Antibody Fv variants against photosystem II extrinsic protein U

Target, photosystem II extrinsic protein U from Synechococcus elongatus: LSLQSPLLAVAEAEIRNEADAQRIEAGGKLDLNNIGVRAFQQFPGMYPYLASKIVLGGPYDSVDDVLKLDLSDRQREVFEQYKENFTVTPPRDALNEGDDRINNGIYR

Starting Fv, with heavy (HC) and light (LC) chains each numbered sequentially: VH: EVQLVQSGAEVKKPGASVKVSCKASGYTFTDYVIHWVRQAPGQGLEWIGYILALIGITTYRRKFQGRVTMTADTSTSTVYMELSSLRSEDTAVYYCARGLGDEPGVYALAYWGQGTLVTVSS VL: DVQVTQSPSSLSASVGDRVTITCRSSQSLLSSDGINSLSWYLHKPGKAPQLLIYEASNRASGVPDRFSGSGSGTDFTLTISSLQPEDFATYYCQQSSSLLFTFGQGTKVEIK

The predicted pose of the binder on its target:
Amino acid sequence: LSLQSPLLAVAEAEIRNEADAQRIEAGGKLDLNNIGVRAFQQFPGMYPYLASKIVLGGPYDSVDDVLKLDLSDRQREVFEQYKENFTVTPPRDALNEGDDRINNGIYR
Amino acid sequence: EVQLVQSGAEVKKPGASVKVSCKASGYTFTDYVIHWVRQAPGQGLEWIGYILALIGITTYRRKFQGRVTMTADTSTSTVYMELSSLRSEDTAVYYCARGLGDEPGVYALAYWGQGTLVTVSS
Amino acid sequence: DVQVTQSPSSLSASVGDRVTITCRSSQSLLSSDGINSLSWYLHKPGKAPQLLIYEASNRASGVPDRFSGSGSGTDFTLTISSLQPEDFATYYCQQSSSLLFTFGQGTKVEIK
Repeated sequence: LSLQSPLLAVAEAEIRNEADAQRIEAGGKLDLNNIGVRAFQQFPGMYPYLASKIVLGGPYDSVDDVLKLDLSDRQREVFEQYKENFTVTPPRDALNEGDDRINNGIYR
Repeated sequence: EVQLVQSGAEVKKPGASVKVSCKASGYTFTDYVIHWVRQAPGQGLEWIGYILALIGITTYRRKFQGRVTMTADTSTSTVYMELSSLRSEDTAVYYCARGLGDEPGVYALAYWGQGTLVTVSS
Repeated sequence: DVQVTQSPSSLSASVGDRVTITCRSSQSLLSSDGINSLSWYLHKPGKAPQLLIYEASNRASGVPDRFSGSGSGTDFTLTISSLQPEDFATYYCQQSSSLLFTFGQGTKVEIK
């Protein structure tokens, strides 16, 4: 999943990456309110622009609420293509503190 | 018109850090990634990474992971690239560049800053 | 990781000549949408690089008709149909993805 990372940030990145992998394994669905933005890299067309809008526009009560964002026609099409891969649960503090969703704590 | 204006030349000693700025104008700053590319003397172009200012997403080439930090200041429409633990091989002209479109998968670098020479010498 | 390799490393040609430069990718650059994420740039000493071709075959705005790109998948070509004095430069191909951008090593075109 992750590339070899600099020593200083590895532990924080491993915690986020492991949580993301477990959600994928547990049903193949990514939680739009809690998943790190880099998890969207697995979906062509979503990273970095659409993924940024999704993370910024949360939290959501349903997956379809993403379609209420100001999306381009292409972004809407891409989201629709992959939306069966997504779910929502209540936002959790441990996964949303600071920059946890944006760069997995690896980058400033 | 799209413009990217970079900070001036820098001379640094090995082990120091350098922070180069790139001020953007003529477009919606948060809608596009800004890339950094360098060219060392006698070498080809080398991609360093990009930042999307909307929420500060960065992607760095593995070679630079751990030494490069890109940040954005949306109030001034400015991106910064900081490179630490400088070595003589980091001597290069550093360019910022914006992609042609905001769609993922089309990152042709259509607009370029004028370049910033960073010289690392003892 | 996707690598791109240009050929030749350098060439000499006269004004008016047809010039071709090739770029080979270690992996296919063709997306499921039929788009090749391959770009071509011109770079002169002391100046910023200039985008010539994007998506393998589309000319960027302001780029003269003598520049054209072709190819798909792993093999790509930049063609200059009639070389002009201002075309002395180094040319780079570049692959792109959401995660990684890679430039070829460059092809230096010398005129006269």

All structures and outcomes below are predictions from a structural model, and none has been verified by measurement.

Variant 1. The starting Fv is the first baseline, and the mutations are HC Ile55 to Leu and HC Gly101 to Ser. Ile55, in CDR-H2, rests against target Ser52, Leu56 and Ile102, while Gly101, in CDR-H3, grazes target Tyr49. The pair is predicted to be neutral and is not kept. Leu55 trades target Leu56 for Val55 and adds a backbone hydrogen bond to target Arg108, and Ser101 stays peripheral. Similar aliphatic side chains probably serve equally at HC 55.

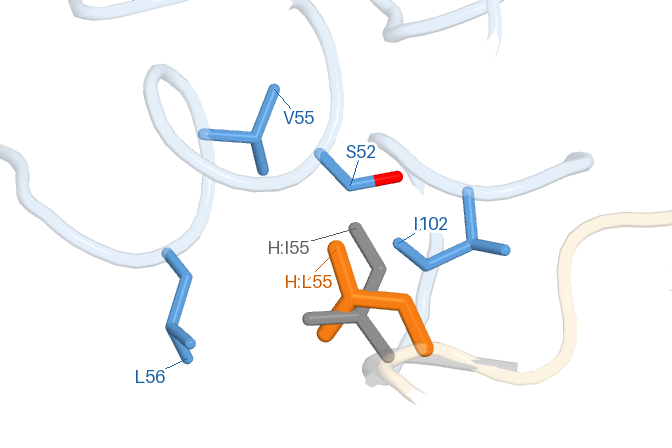
HC Ile55 to Leu, with the old side chain gray, the new one orange, and target Ser52, Val55, Leu56 and Ile102 blue. The close-ups each come from a single predicted structure, whose polar contacts are dashed; the text goes by what most predictions agree on, which may be fewer bonds.

Variant 2. CDR-H3 takes HC Glu103 to Asp and HC Pro104 to Ser. The old residues touch target Arg74 and Gly45, respectively. Predicted affinity holds about level, and the baseline stays. Asp103 still meets Arg74, and Ser104 hydrogen-bonds to the Gly45 backbone. Losses elsewhere, including the hydrogen bond from HC Thr59 to target Tyr47, may cancel that gain.

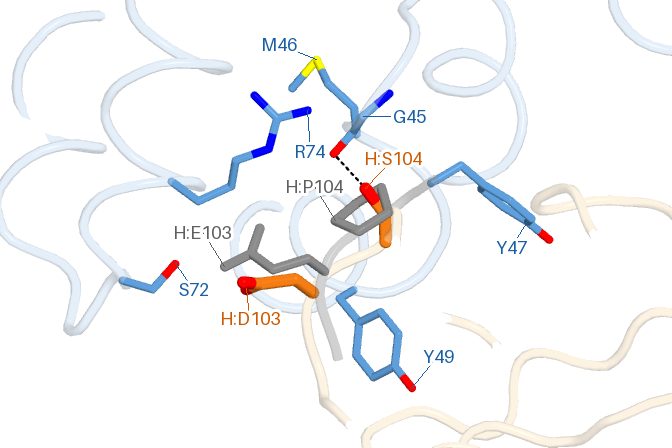
HC Pro104 to Ser and HC Glu103 to Asp, with target Gly45, Tyr47, Ser72 and Arg74.

Variant 3. The mutations are HC Tyr50 to Leu and HC Tyr107 to Val. Tyr50, in CDR-H2, lies against target Tyr47 and Pro48. Tyr107, in CDR-H3, covers target Pro48 and Tyr49 and hydrogen-bonds to the Tyr47 backbone. Predicted affinity falls sharply, and both are dropped. The model finds no reliable binding mode, plausibly because smaller aliphatic groups replace neither the rings' broad surfaces nor the hydrogen bond.

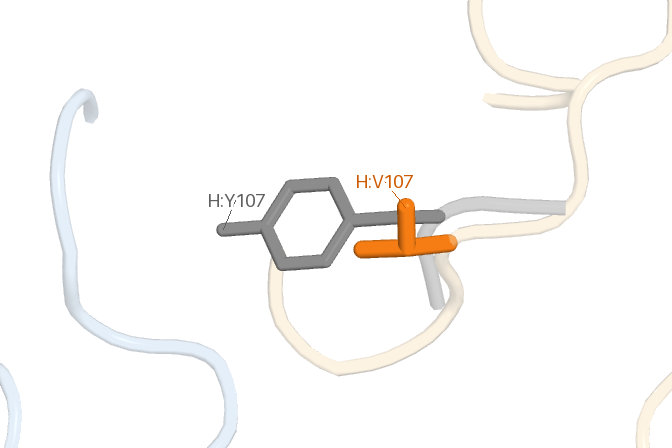
HC Tyr107 to Val, with the old binder laid onto the new pose and no target residue near enough to draw.

Variant 4. HC Leu54 to Gln accompanies HC Tyr107 to Ile. Leu54, in CDR-H2, touches target Leu56, and Tyr107 lines target Tyr47 through Tyr49. The calculation strongly disfavors this variant, leaving the baseline unchanged. Its placement is again uncertain. Losing HC Tyr107 is the common thread with variant 3, though a polar glutamine facing a leucine may also cost.

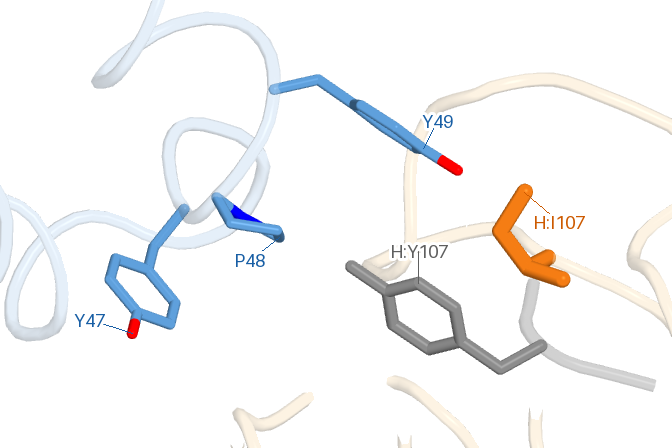
HC Tyr107 to Ile, beside target Tyr47, Pro48 and Tyr49.

Variant 5. CDR-H2 receives HC Leu52 to Tyr and HC Ile55 to His. Leu52 contacts target Pro48 and Tyr49, and Ile55 contacts target Ser52, Leu56 and Ile102. The change is predicted to be harmless but is not adopted. In a shifted pose, Tyr52 keeps its partners, and His55 loses target Ser52 while adding a backbone hydrogen bond to target Asn103. Both sites seem to accommodate rings, with gains and losses roughly balancing.

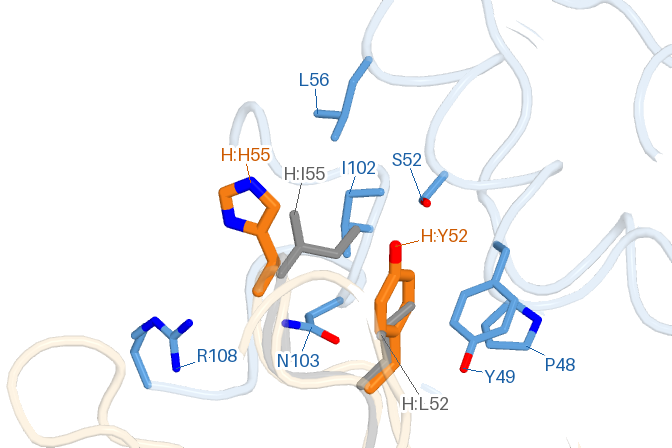
HC Ile55 to His and HC Leu52 to Tyr near target Pro48, Tyr49, Leu56, Ile102 and Asn103, with the old binder overlaid on the new pose.

Variant 6. HC Val33 to Phe is paired with HC Leu54 to Tyr. Val33, in CDR-H1, sits against target Tyr49 and hydrogen-bonds to it through the backbone, while Leu54 meets target Leu56. The pair is predicted to be highly deleterious and is discarded. No dependable pose emerges, so crowding by the larger rings is only a possible explanation.

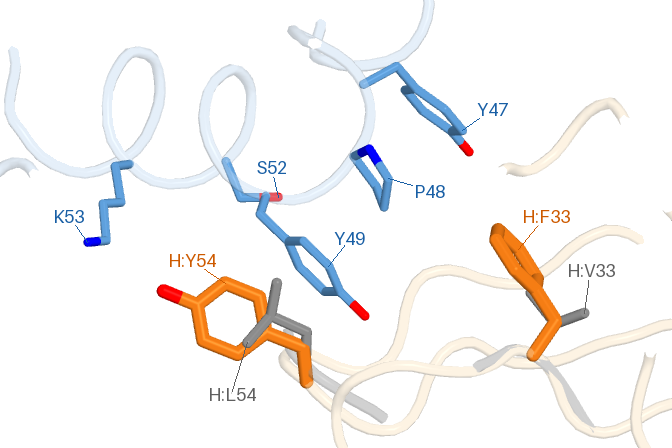
HC Leu54 to Tyr and HC Val33 to Phe near target Tyr47, Pro48, Tyr49, Ser52 and Lys53, with the old binder overlaid on the new pose.

Variant 7. This variant combines HC Gly101 to Ser with LC Ser98 to Asn. Gly101 skims target Tyr49, and Ser98, in CDR-L3, leans on target Tyr47. Predicted affinity rises, and both mutations enter the baseline. Ser101 still only skims Tyr49, and Asn98 brushes target Gln41 and Tyr47, which hardly explains the gain. The effect may be indirect, since HC Pro104 now reaches target Arg74, Gln75 and Val78, although HC Tyr107 loses target Pro48 and Tyr49.

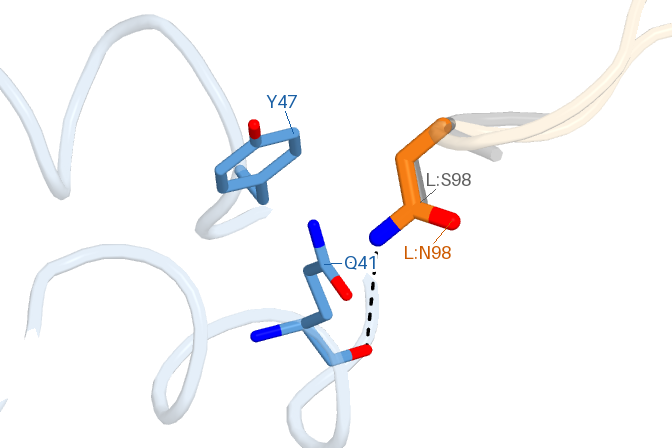
LC Ser98 to Asn, with target Gln41 and Tyr47.

Variant 8. The mutations are HC Gly99 to Glu and LC Asp33 to Asn. Gly99, in CDR-H3, has no persistent target contact, whereas Asp33, in CDR-L1, forms a salt bridge with target Arg74. The calculation favors the variant, which becomes the baseline. Glu99 lies against target Tyr49 and hydrogen-bonds to it, Asn33 touches target Glu77, and LC Ser32 gains a hydrogen bond to target Gln81. The new bonds may outweigh the lost salt bridge, and a neutral amide may suit the acidic Glu77.

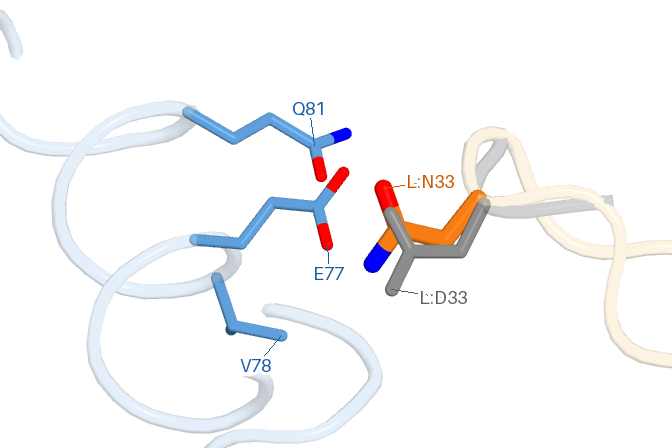
LC Asp33 to Asn near target Glu77, Val78 and Gln81, with the old binder superposed on the new pose.

Variant 9. HC Tyr32 to Trp joins HC Glu103 to Trp. Tyr32, in CDR-H1, just reaches target Tyr49, while Glu103 hydrogen-bonds to target Ser72 and lies along target Arg74. Predicted affinity falls steeply, so the baseline stands. Trp32 settles against Tyr49 and Trp103 against Arg74, but the Ser72 bond disappears, as does a backbone hydrogen bond from HC Pro104 to Arg74. Added bulk seems a poor substitute for these polar interactions.

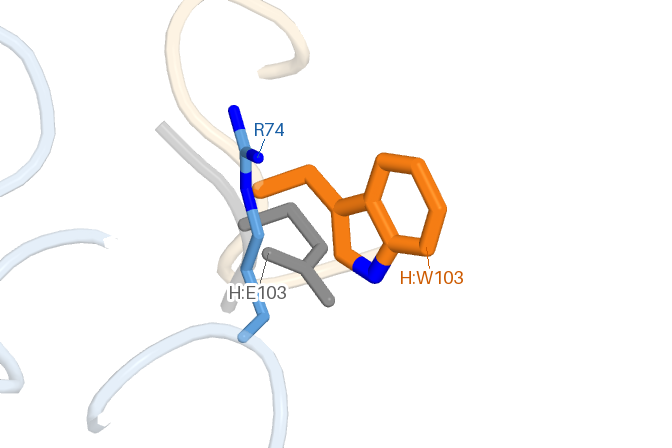
HC Glu103 to Trp beside target Arg74, with the old binder superposed on the new pose.

Variant 10. CDR-H2 takes HC Tyr50 to Leu and HC Ile57 to Lys. Both old residues touch target Tyr47 and Pro48, and Ile57 also meets target Val37 and Ile102. The combination is predicted to be very harmful and is set aside. The model cannot place this Fv with confidence. Likely causes are the missing ring, as in variant 3, and a charge introduced into a largely nonpolar patch.

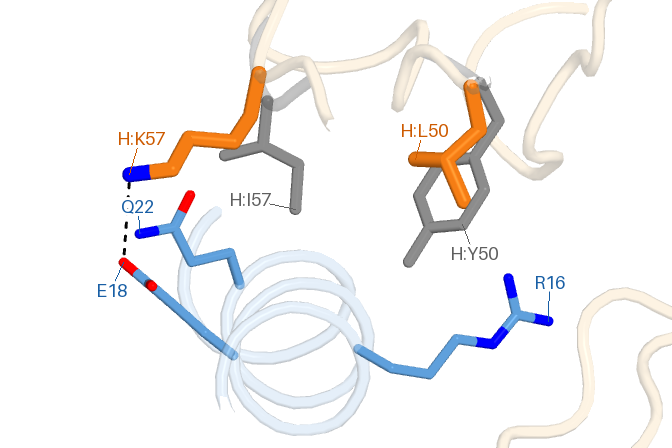
HC Ile57 to Lys and HC Tyr50 to Leu, with target Arg16, Glu18 and Gln22 and the old binder laid onto the new pose.

Variant 11. CDR-H3 receives HC Glu99 to Val and HC Val106 to Thr. Glu99 hydrogen-bonds to target Tyr49, and Val106 grazes target Arg74. Predicted affinity falls, and neither is kept. Val99 scarcely reaches Tyr49, and Thr106 has no stable partner. Valine's short, nonpolar side chain cannot supply the hydrogen bond, which probably contributes.

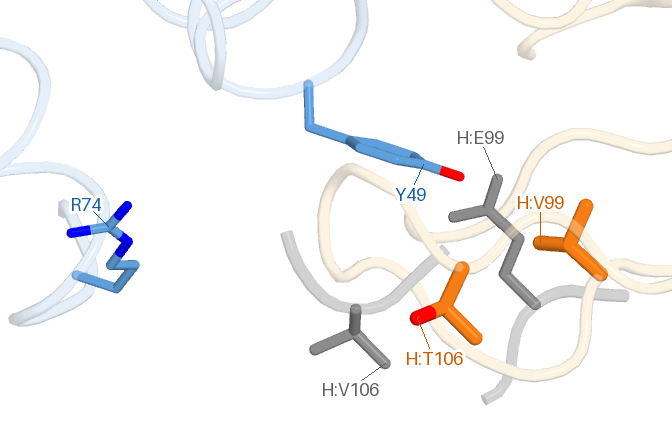
HC Glu99 to Val and HC Val106 to Thr, with target Tyr49 and Arg74.

Variant 12. HC Leu52 to Phe comes with HC Asp102 to Thr. Leu52 touches target Pro48 and Tyr49, and Asp102, in CDR-H3, also meets Tyr49. The pair is predicted to be beneficial and joins the baseline. Both new residues keep the same partners, so contacts alone do not explain the gain. A phenyl ring may fit the target's rings more closely, and threonine may be easier to bury than a carboxylate.

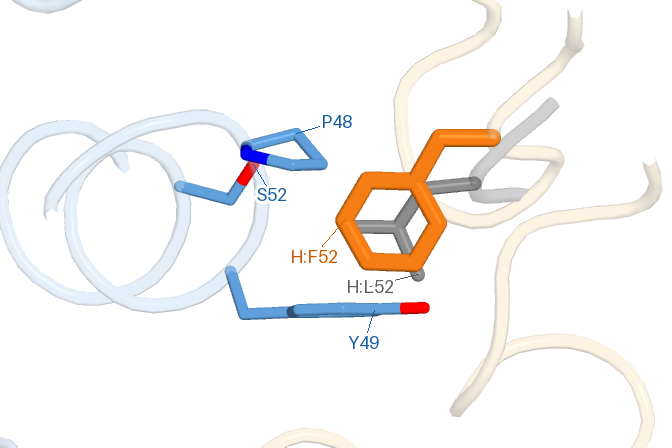
HC Leu52 to Phe, with target Pro48, Tyr49 and Ser52.

Variant 13. The mutations are HC Thr102 to Leu and HC Glu103 to Asp. Thr102 contacts target Tyr49, and Glu103 engages target Ser72 and Arg74. This variant is heavily disfavored by the calculation and is dropped. Leu102 retains Tyr49, and Asp103 forms a salt bridge with Arg74 but loses the Ser72 hydrogen bond. The pose shifts, costing contacts at HC Val33, Tyr50 and Leu54. Since Asp103 is tolerated in variant 2, the bulkier leucine or the changed context may be responsible.

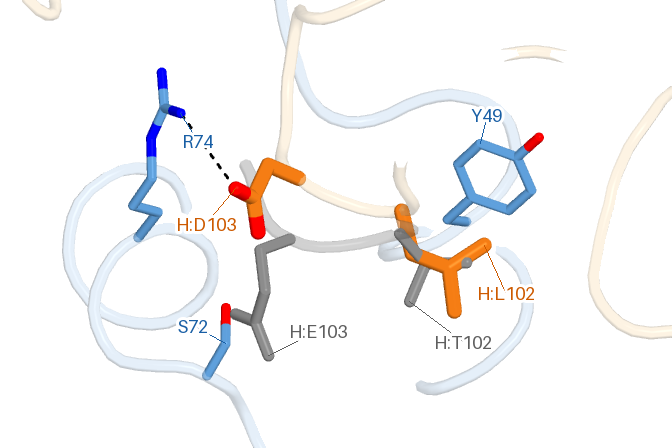
HC Glu103 to Asp and HC Thr102 to Leu, with target Tyr49, Ser72 and Arg74.

Variant 14. HC Pro104 to Asp is combined with LC Leu99 to Ser. Pro104 touches target Gly45, Arg74, Gln75 and Val78, and Leu99, in CDR-L3, touches target Gln41 and Tyr47. Predicted affinity is essentially unchanged, and the baseline stays. Asp104 lies along the target's Gly45 loop and hydrogen-bonds to the backbone of target Tyr49 and Leu50, while Ser99 hydrogen-bonds to Gln41. These bonds apparently offset the lost helix contacts.

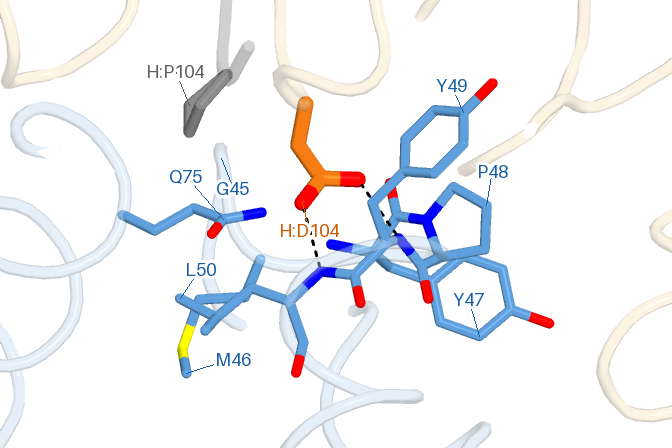
HC Pro104 to Asp, with target Gly45 through Leu50 and Gln75.

The best design is variant 12, with predicted affinity far above the start. It carries HC Phe52, Glu99, Ser101 and Thr102, and LC Asn33 and Asn98.

Final Fv: VH: EVQLVQSGAEVKKPGASVKVSCKASGYTFTDYVIHWVRQAPGQGLEWIGYIFALIGITTYRRKFQGRVTMTADTSTSTVYMELSSLRSEDTAVYYCARELSTEPGVYALAYWGQGTLVTVSS VL: DVQVTQSPSSLSASVGDRVTITCRSSQSLLSSNGINSLSWYLHKPGKAPQLLIYEASNRASGVPDRFSGSGSGTDFTLTISSLQPEDFATYYCQQSSNLLFTFGQGTKVEIK

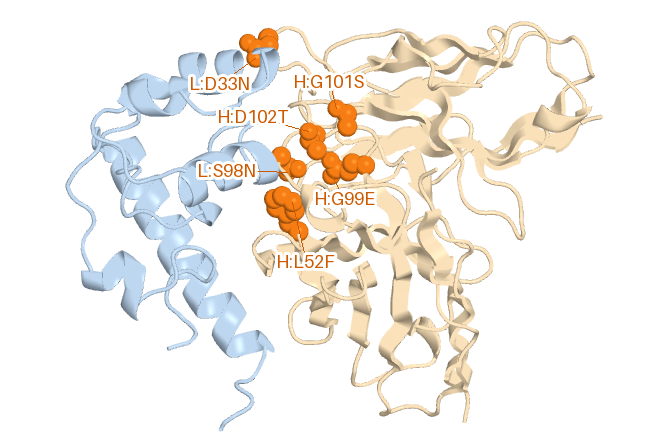
The final complex, with the target pale blue, the binder pale orange and side chains that differ from the start as orange spheres.

The predictions favor a binder that surrounds target Tyr47, Pro48 and Tyr49, using aromatic rings at HC 50 and 52, compact residues at HC 33 and 102, and a hydrogen-bonding glutamate at HC 99. Aliphatic residues at HC 54, 55 and 57 cover target Val37, Tyr47, Leu56 and Ile102, though HC 55 also accepts histidine. Around target Arg74, the favored design places HC Glu103 and Pro104, LC Ile35 and a salt bridge from LC Glu55. The calculation disfavors variants with aliphatic replacements for HC Tyr50 or Tyr107, extra bulk at HC 33, 102 or 103, glutamine or tyrosine at HC 54, or lysine at HC 57. Because all mutations come in pairs, each single-position preference remains an inference.